Antibody substitutions against a DUF5615 domain-containing protein

Target, a DUF5615 domain-containing protein from Planctomycetota (possibly one domain of it): MRTVIRFHLDENMPKAVAEGLRLRGRDVTTTNEVGLLGASDPEQLSFAHKNGRVIVTQDDDLLTLAAEGSEHSGIVFWTAKRAMGQLIKELDALCYELSAKDMLGQIRFL

Starting antibody Fv: VH: QVQLVQSGAEMKKPGASVKVSCKASGYTFKHHIMHWVRQAPGQGLEWMGWIYPKIGLPNYAQKFQDWVTMTRDTSINTAYMELRLRSDDTAVYYCARAQNRGLFYTIADWGQGTLVTVSS VL: DIQMTQSPSFLSASVGDRVTITCRASQGISSFLAWYQQKPGKAPKLLIYAASTLERGVPSRFGGSGSGTEFTLTISSLQPEDFATYYCQQVFKNPYTFGPGTKVEIK

Backbone model:
């Protein structure tokens, strides 16, 4: 059974990324919407993992937590070298190309 | 023009360690993943892992996790791979820079390779 | 881990021949497949990425096709400089495994 990727965007991600993904029918949560503003990086990573969501972030500390052994359902790290519209298109394409299972424990740089 | 220049050949005994360097130029070193790949004589290519130089974050193939350490020095644009050697670790060791082509990740820029010979 | 296989392991061919090399993945990898050429004593050279996209500067006689689990590299008219070993690599998920290689020799 193939499960489509669902996203969680941290508070540093532009609102337009969530909006653009939703316009394409993607399931997205944001830190603000789930009441996690001010939450620590471990809390955000734990929330995303518990909910089977791939976290989209620009925060290096989340990468460090993953390297230190924190479990996660996938991390997409945005290097900010890409225009926001390109990021939205690539996250959408990611859902088409990979399942949620394929992203477990994976880190992708976009 | 991207260049990756590796340190010279090494001859070592089992139980010693080797530290291979890979000096980068022609791009912003800290922003691009660096891979390490090895090739035993007469054998195929074997992926060892990568390092994200901005924060020094490595990701190792499980086979190498207890034996390899990947580091970098961003002040001199240099990546390092250190390996605790066993007799079957004779190989050419390559560094290679990732290029981000959207979702389709590529490894296009390779160093010249460093031969590490392990002999008793 | 995703295991990659290649066939044939070795082939002997003449200049001008059409050559086809197959790469198989142990699970679906969509189009996340690269092809490399390696000559003795040299680093691998990227030929094709995204299964079918030619890297800049690679001659048009090289082509790639496939998706999912089965991929091919084709050289439409073999040239003297094409005698080398060819590797596929999946870049779908870590660890980014290589195929075992296909050695192409002159007949």
């Amino acid at each position: 059974m193939r499960t489509v990727i669902r996203f969680h965007l941290d508070e540093n991600m532009p609102k337009a990324v969530a909006e653009g993904l939703r316009l394409r029918g993607r399931d997205v949560t944001t830190t603000n919407e789930v009441g996690l503003l001010g939450a620590s990086d471990p809390e955000q990573l734990s929330f995303a993992h518990k909910n089977g969501r791939v976290i989209v972030t620009q925060d290096d500390d989340l990468l460090t937590l993953a390297a230190e052994g924190s479990e996660h359902s996938g991390i997409v790290f945005w290097t900010a070298k890409r225009a926001m519209g390109q990021l939205i298109k690539e996250l959408d394409a990611l859902c088409y190309e990979l399942s949620a299972k394929d992203m477990l424990g994976q880190i992708r740089f976009l | 023009q991207v260049q990756l220049v590796q340190s010279g050949a090494e001859m070592k005994k089992p139980g010693a360690s080797v530290k291979v360097s890979c000096k980068a130029s022609g791009y912003t070193f800290k922003h691009h993943i660096m891979h390490w790949v090895r090739q035993a004589p007469g054998q195929g290519l074997e992926w060892m892992g990568w390092i994200y130089p901005k924060i020094g974050l490595p990701n190792y193939a499980q086979k190498f996790q207890d034996w390899v350490t990947m580091t970098r020095d961003t002040s001199i644009n240099t990546a390092y791979m250190e390996l605790r050697l066993r007799s079957d670790d004779t190989a050419v060791y390559y560094c290679a820079r990732a290029q981000n082509r959207g979702l389709f990740y590529t490894i296009a820029d390779w160093g010249q390779g460093t031969l590490v010979t392990v002999s008793s | 881990d995703i295991q990659m296989t290649q066939s044939p392991s070795f082939l002997s061919a003449s200049v001008g021949d059409r050559v086809t090399i197959t790469c198989r993945a142990s699970q679906g990898i969509s189009s996340f497949l690269a092809w490399y050429q390696q000559k003795p004593g040299k680093a691998p050279k990227l030929l094709i990425y995204a299964a079918s996209t030619l890297e800049r500067g690679v001659p048009s006689r090289f082509g790639g096709s496939g998706s999912g689990t089965e991929f091919t590299l084709t050289i439409s008219s073999l040239q003297p400089e094409d005698f080398a070993t060819y590797y596929c690599q999946q870049v779908f998920k870590n660890p980014y495994t290589f195929g075992p290689g296909t050695k192409v020799e002159i007949k």

The site combines a hydrophobic patch (Leu63, Phe77, Phe109), a helix face (Ala93, Leu94, Glu97) and a strand (Gln106 to Leu110), with charges such as Asp60, Lys81, Arg82 and Asp102. Antibody residues are marked VH or VL and numbered sequentially along each chain; unmarked residues are the target's.

All structures and binding outcomes here are computational estimates, and none has been measured. Each variant is built on and compared with the baseline, the best design so far, and its substitutions are kept only where stated.

What does VH I33V + VH I55L + VL F92H do? VH Ile33 touches Phe109, VH Ile55 meets Asp60 and Leu63, and VL Phe92 lies against Leu98 and Asp102.

Result: The variant scores below the baseline. Those contacts persist and VL His92 adds a hydrogen bond to Asp102, so the contacts do not explain the drop.

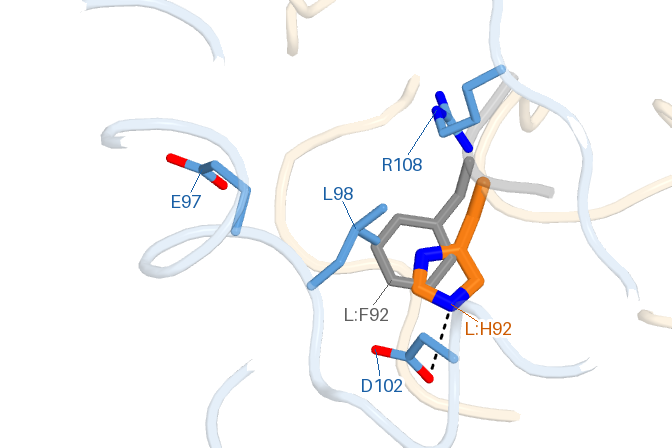
VL F92H near Leu98, Asp102 and Arg108, with the old side chain gray, the new one orange and target residues blue. Here and below, any dashes link polar atoms that lie close in one sampled model; some don't hold up in repeat predictions, and the text doesn't count them.

How does VL F92R fare, replacing the ring against Leu98 and Asp102 with a positive charge?

Result: It is predicted to bind more weakly. VL Arg92 forms a salt bridge with Asp102, but VL Lys93 and VL Asn94 lose Gln106, and VH His32 loses its bond to Lys81. These losses may outweigh the new charge pair.

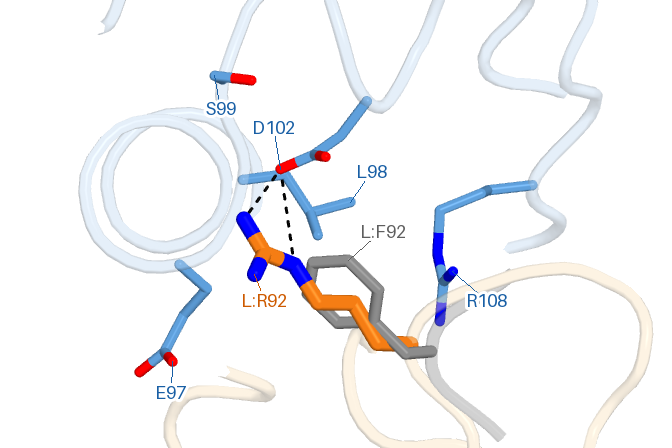
VL F92R near Leu98, Asp102 and Arg108.

What about VH I55F + VH N100Y + VL F32N? VH Ile55 touches Asp60 and Leu63, VH Asn100 hydrogen-bonds to Arg82 and the Phe109 backbone, and VL Phe32 rests on Glu97 and Leu98.

Result: The calculation strongly disfavors it. No reliable complex emerges, and the effects of added bulk in VH and a lost ring in VL cannot be separated.

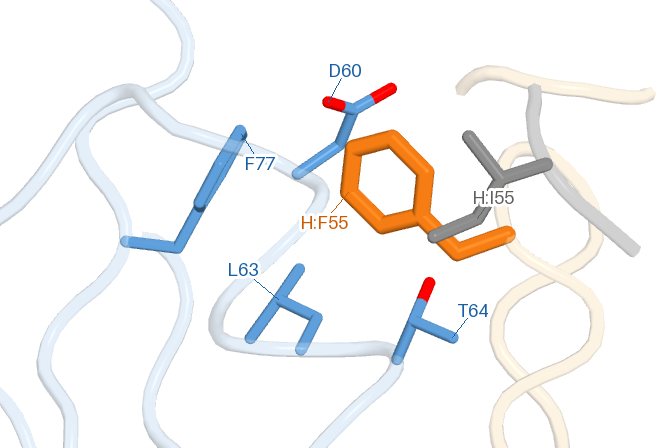
VH I55F near Asp60, Leu63 and Phe77.

What happens with VH I55K + VH R101Q + VH G102K? VH Ile55 sits against Asp60 and Leu63, VH Arg101 grazes Arg82, and VH Gly102 just reaches Arg82, Glu90 and Leu110.

Result: It is far inferior by the score, and its placement is uncertain. A lysine may not fit where glycine sits, though any of the substitutions could contribute.

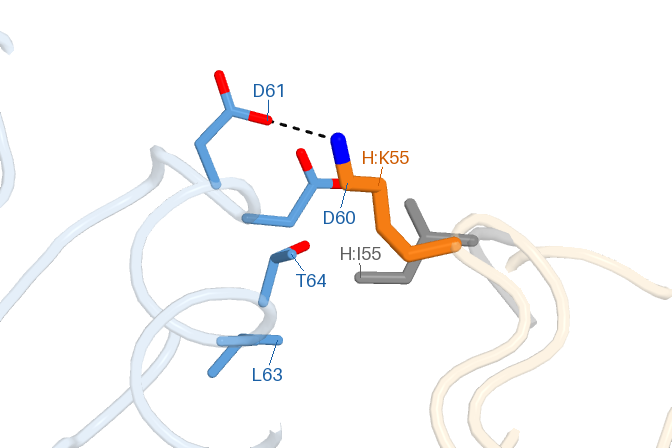
VH I55K near Asp60, Asp61 and Leu63.

How does VH K54F + VH N100D + VL S30Q compare? VH Lys54 forms a salt bridge with Asp60, VH Asn100 bonds to Arg82 and the Phe109 backbone, and VL Ser30 bonds to Glu97.

Result: It scores far below the baseline, with no dependable structure. Phenylalanine cannot pair with the charge of Asp60, one possible cause among several.

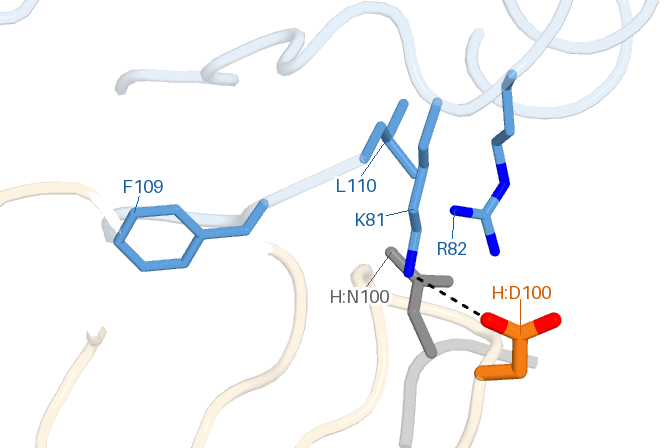
VH N100D near Lys81, Arg82 and Phe109.

What follows from VL F32Y, which adds a hydroxyl to the ring on Glu97 and Leu98?

Result: The modelled interaction gets much weaker. The antibody is no longer placed reliably, perhaps because the hydroxyl finds neither room nor a polar partner.

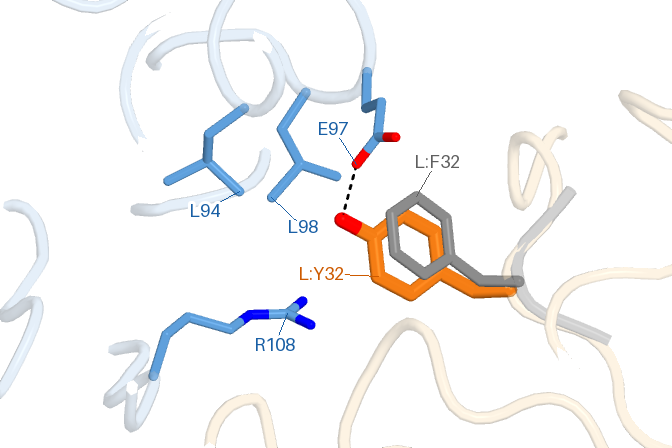
VL F32Y near Leu94, Glu97, Leu98 and Arg108.

What does VH Y52H do, where tyrosine spans Leu63, Phe77 and Phe109?

Result: It is disfavored by the calculation. VH His52 reaches only Phe109, and bonds to Asp60, Lys81 and Arg82 disappear, despite some new contacts along the strand. The smaller, more polar ring probably covers the hydrophobic patch less well.

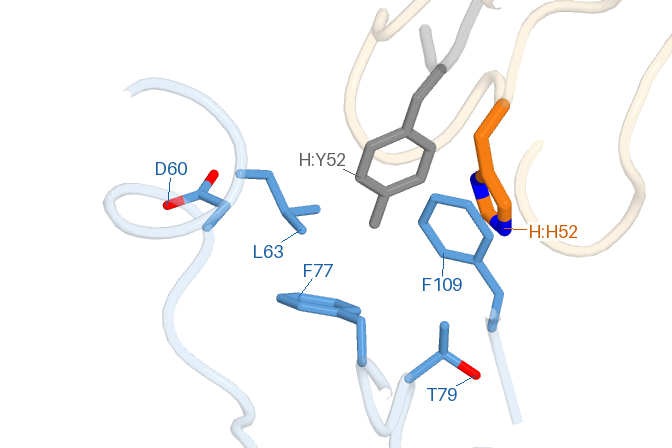
VH Y52H near Leu63, Phe77 and Phe109.

And VH I55R, at the isoleucine touching Asp60 and Leu63?

Result: The score is about level. VH Arg55 makes salt bridges with Asp60 and Asp61 and bonds to Thr64, but leaves Leu63, while nearby contacts with Phe77 and Ala67 vanish. Polar gains seem to be offset by lost packing.

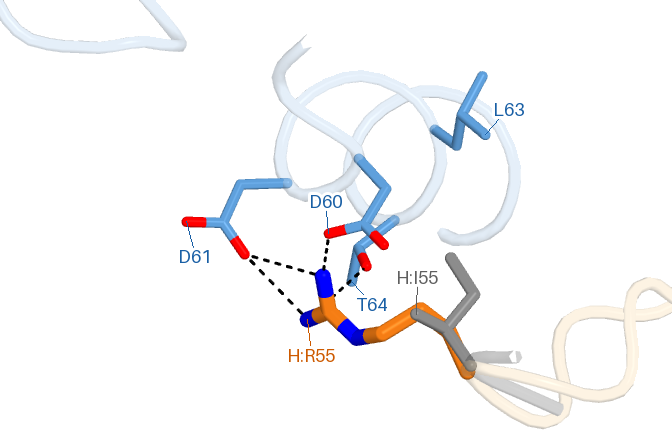
VH I55R near Asp60, Asp61, Leu63 and Thr64.

What comes of VH L103I, where leucine lies along Ala93, Leu94 and Glu97?

Result: It is predicted to bind more tightly and becomes the baseline. VH Ile103 keeps those partners and adds Glu90, and VL Lys93 now meets Asp102, although hydrogen bonds to Lys81 and Arg82 go. Branching nearer the backbone may suit this helix face.

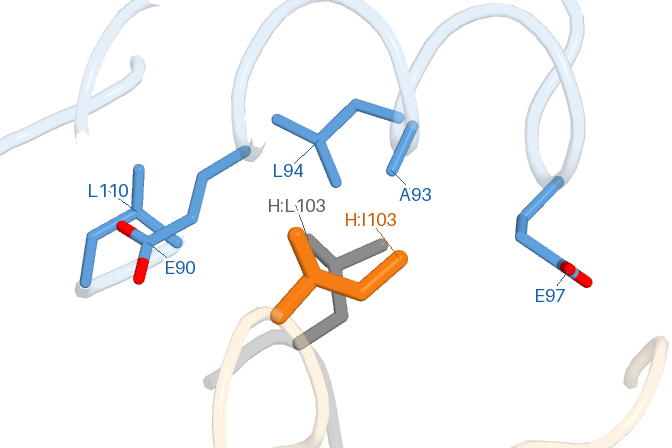
VH L103I near Glu90, Ala93, Leu94 and Glu97.

How does VH H31D fare, at a histidine whose backbone now bonds to Thr79?

Result: Predicted binding is essentially unchanged. VH Asp31 trades that bond for a salt bridge with Lys81, apparently an even exchange.

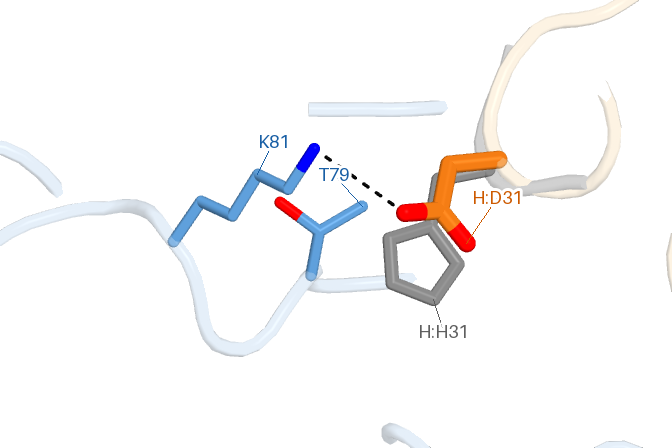
VH H31D near Thr79 and Lys81.

What does VL F92H do alone? The phenylalanine touches Leu98 and Asp102, and its backbone bonds to Arg108.

Result: It roughly ties with the baseline. Histidine preserves these contacts and hydrogen-bonds to Asp102, suggesting that either flat ring serves here.

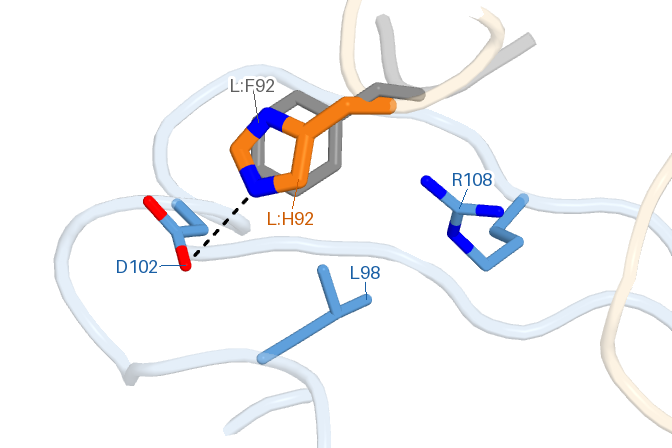
VL F92H near Leu98, Asp102 and Arg108.

What about VH F104L + VH Y105S + VL S30T? VH Phe104 skims Glu97, VH Tyr105 skims Phe109, and VL Ser30 hydrogen-bonds to Glu97.

Result: The variant is predicted to bind far more weakly. VL Thr30 keeps its bond, but neither new VH residue holds a lasting contact, and the VL contacts with Gln106 are lost. The aromatic rings may help shape their loop, though this is not isolated.

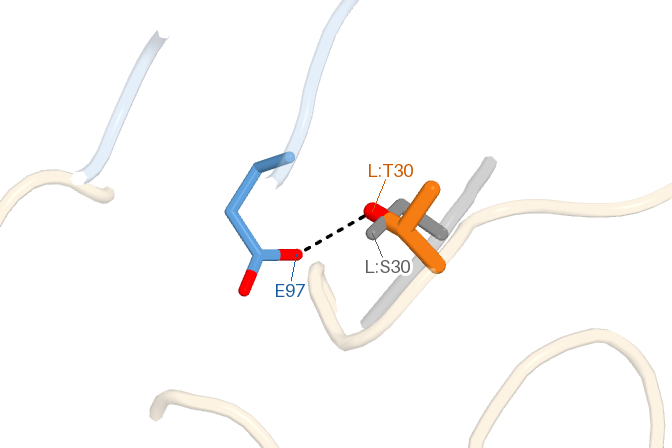
VL S30T beside Glu97.

What happens with VH G102L, at a glycine in marginal contact with Glu90 and Leu110?

Result: It is strongly disfavored by the calculation and yields no trustworthy complex. Together with the earlier lysine variant, this suggests that the position lacks room for a large side chain or needs glycine's backbone freedom.

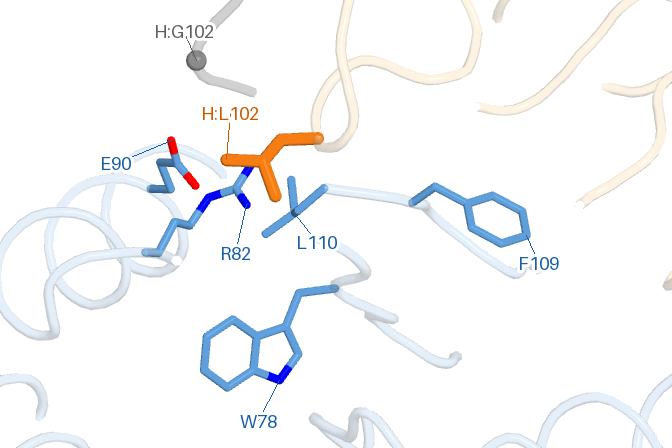
VH G102L laid onto the earlier design's pose, near Arg82, Glu90 and Leu110.

How does VH L57I + VH N100R + VH Y105E compare? VH Leu57 touches Leu63 and Ala67, VH Asn100 meets Leu110 and bonds to the Phe109 backbone, and VH Tyr105 grazes Phe109.

Result: The score hardly moves. VH Ile57 retains only Ala67, and VH Glu105 has no stable partner. VH Arg100 keeps the backbone bond and packs more widely, which may compensate for approaching the like charge of Arg82.

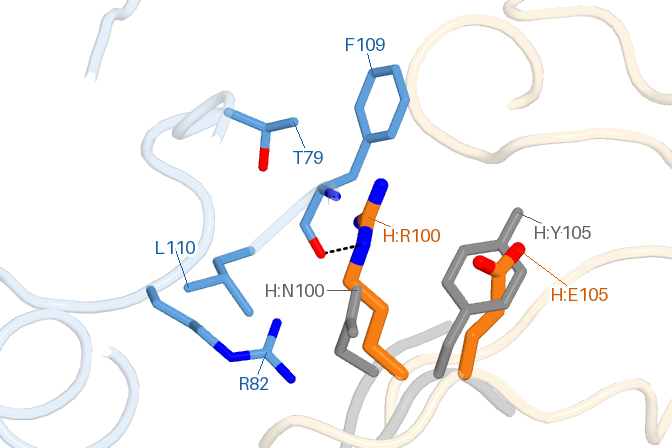
VH N100R + VH Y105E near Arg82, Phe109 and Leu110.

What does VL V91L do, at a valine that only brushes Arg108?

Result: The modelled interaction gets stronger, and the substitution joins the baseline. VL Leu91 is just as marginal a contact, but the VH Ile103 backbone now bonds to Arg108, while VH Tyr105 meets Arg108 and bonds to the Phe109 backbone. The benefit looks indirect, perhaps through positioning of that VH loop.

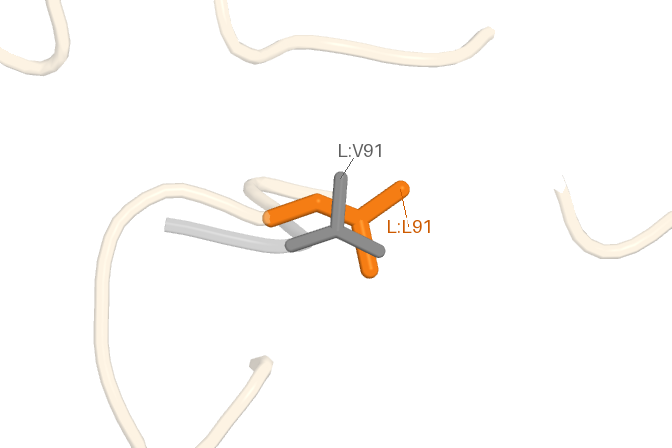
VL V91L, with no target residue close enough to be drawn.

What follows from VH Y52L + VH L57S + VH Y105M? VH Tyr52 covers Leu63, Phe77 and Phe109, VH Leu57 touches Leu63 and Ala67, and VH Tyr105 engages Arg108 and Phe109.

Result: It scores far below the baseline. VH Leu52 keeps only Phe109, VH Ser57 scarcely reaches Ala67, and VH Met105 makes no consistent contact. Uncovering the hydrophobic patch probably contributes, as with VH Y52H.

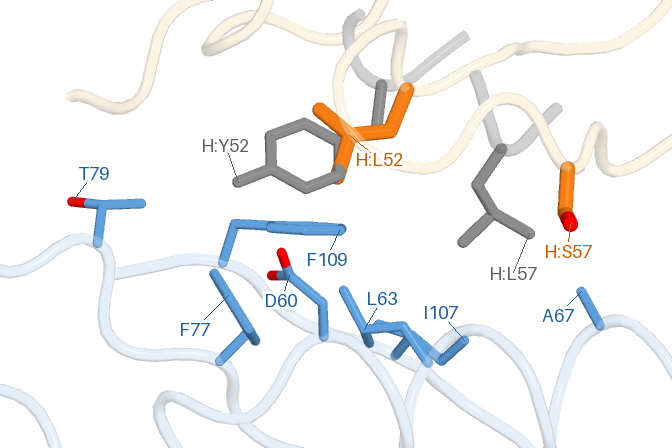
VH Y52L + VH L57S near Leu63, Ala67, Phe77 and Phe109.

And VL K93R, where lysine lies against Asp102 and Gln106?

Result: The calculation shows no clear preference. Arginine retains Gln106 and bonds to the Asp102 backbone, but the backbone bonds from VH Ile103 to Arg108 and VL Asn94 to Gln106 go, possibly cancelling the gain.

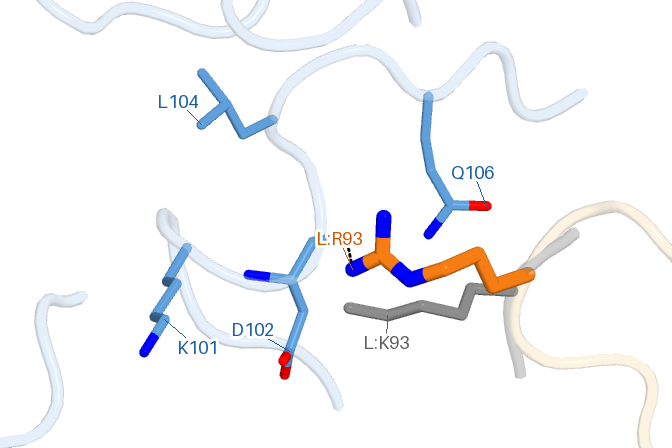
VL K93R near Asp102 and Gln106.

How does VH H31D + VH I33L + VH L57V fare? VH His31 now only grazes Thr79, VH Ile33 touches Phe109, and VH Leu57 meets Leu63 and Ala67.

Result: It is superior by the score and becomes the baseline. VH Asp31 forms a salt bridge with Lys81, VH Leu33 keeps Phe109, VH Val57 keeps Leu63, and VH Trp50 gains Ile107. Since VH H31D alone is neutral on an earlier baseline, repacking may matter, but no single substitution can be credited.

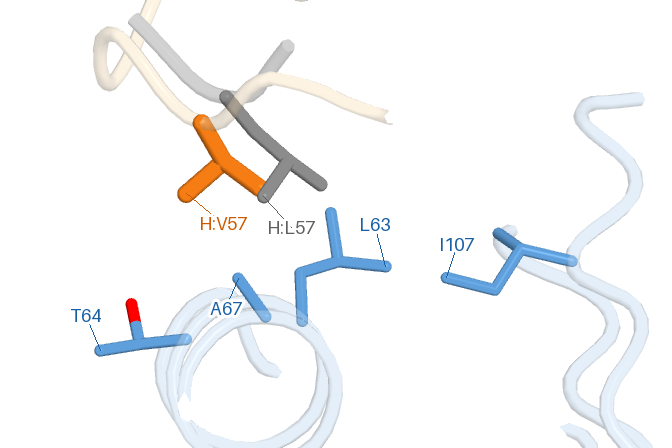
VH L57V near Leu63, Ala67 and Ile107.

The best design overall: VH: QVQLVQSGAEMKKPGASVKVSCKASGYTFKDHLMHWVRQAPGQGLEWMGWIYPKIGVPNYAQKFQDWVTMTRDTSINTAYMELRLRSDDTAVYYCARAQNRGIFYTIADWGQGTLVTVSS VL: DIQMTQSPSFLSASVGDRVTITCRASQGISSFLAWYQQKPGKAPKLLIYAASTLERGVPSRFGGSGSGTEFTLTISSLQPEDFATYYCQQLFKNPYTFGPGTKVEIK

It carries VH H31D + VH I33L + VH L57V + VH L103I + VL V91L, scores far above the start and has a confidently predicted interface.

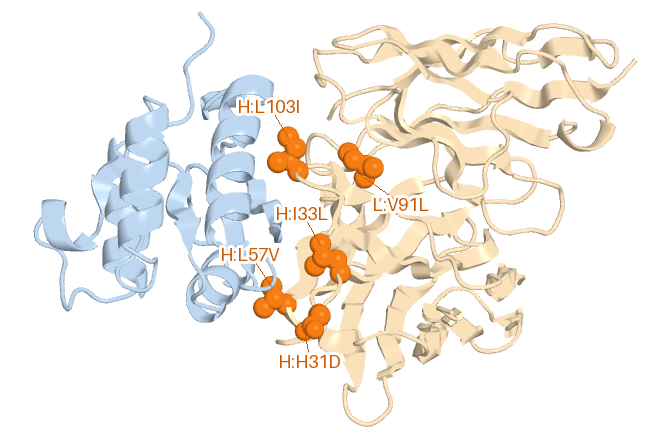
The final complex, with the target pale blue, the antibody pale orange and side chains that differ from the start as orange spheres.

So what does this target want? The predictions favor broad cover of Leu63, Phe77 and Phe109, centered on VH Tyr52 and supported by VH Trp50 and aliphatic residues at VH 33, 55 and 57. Along the helix they favor VH Ile103 and VL Phe32, with glycine kept at VH 102. The strand is held largely by hydrogen bonds involving backbone atoms, from VH 100, 103 and 105 and VL 91, 92 and 94; leucine at VL 91 and a flat ring at VL 92 suit this arrangement. Complementary charges pair VH Asp31 with Lys81, VH Lys54 with Asp60 and VL Lys93 with Asp102.

The predictions disfavor a smaller residue at VH 52, bulk at VH 102 and a ring hydroxyl at VL 32. They also give little reward for new salt bridges that displace existing packing or hydrogen bonds.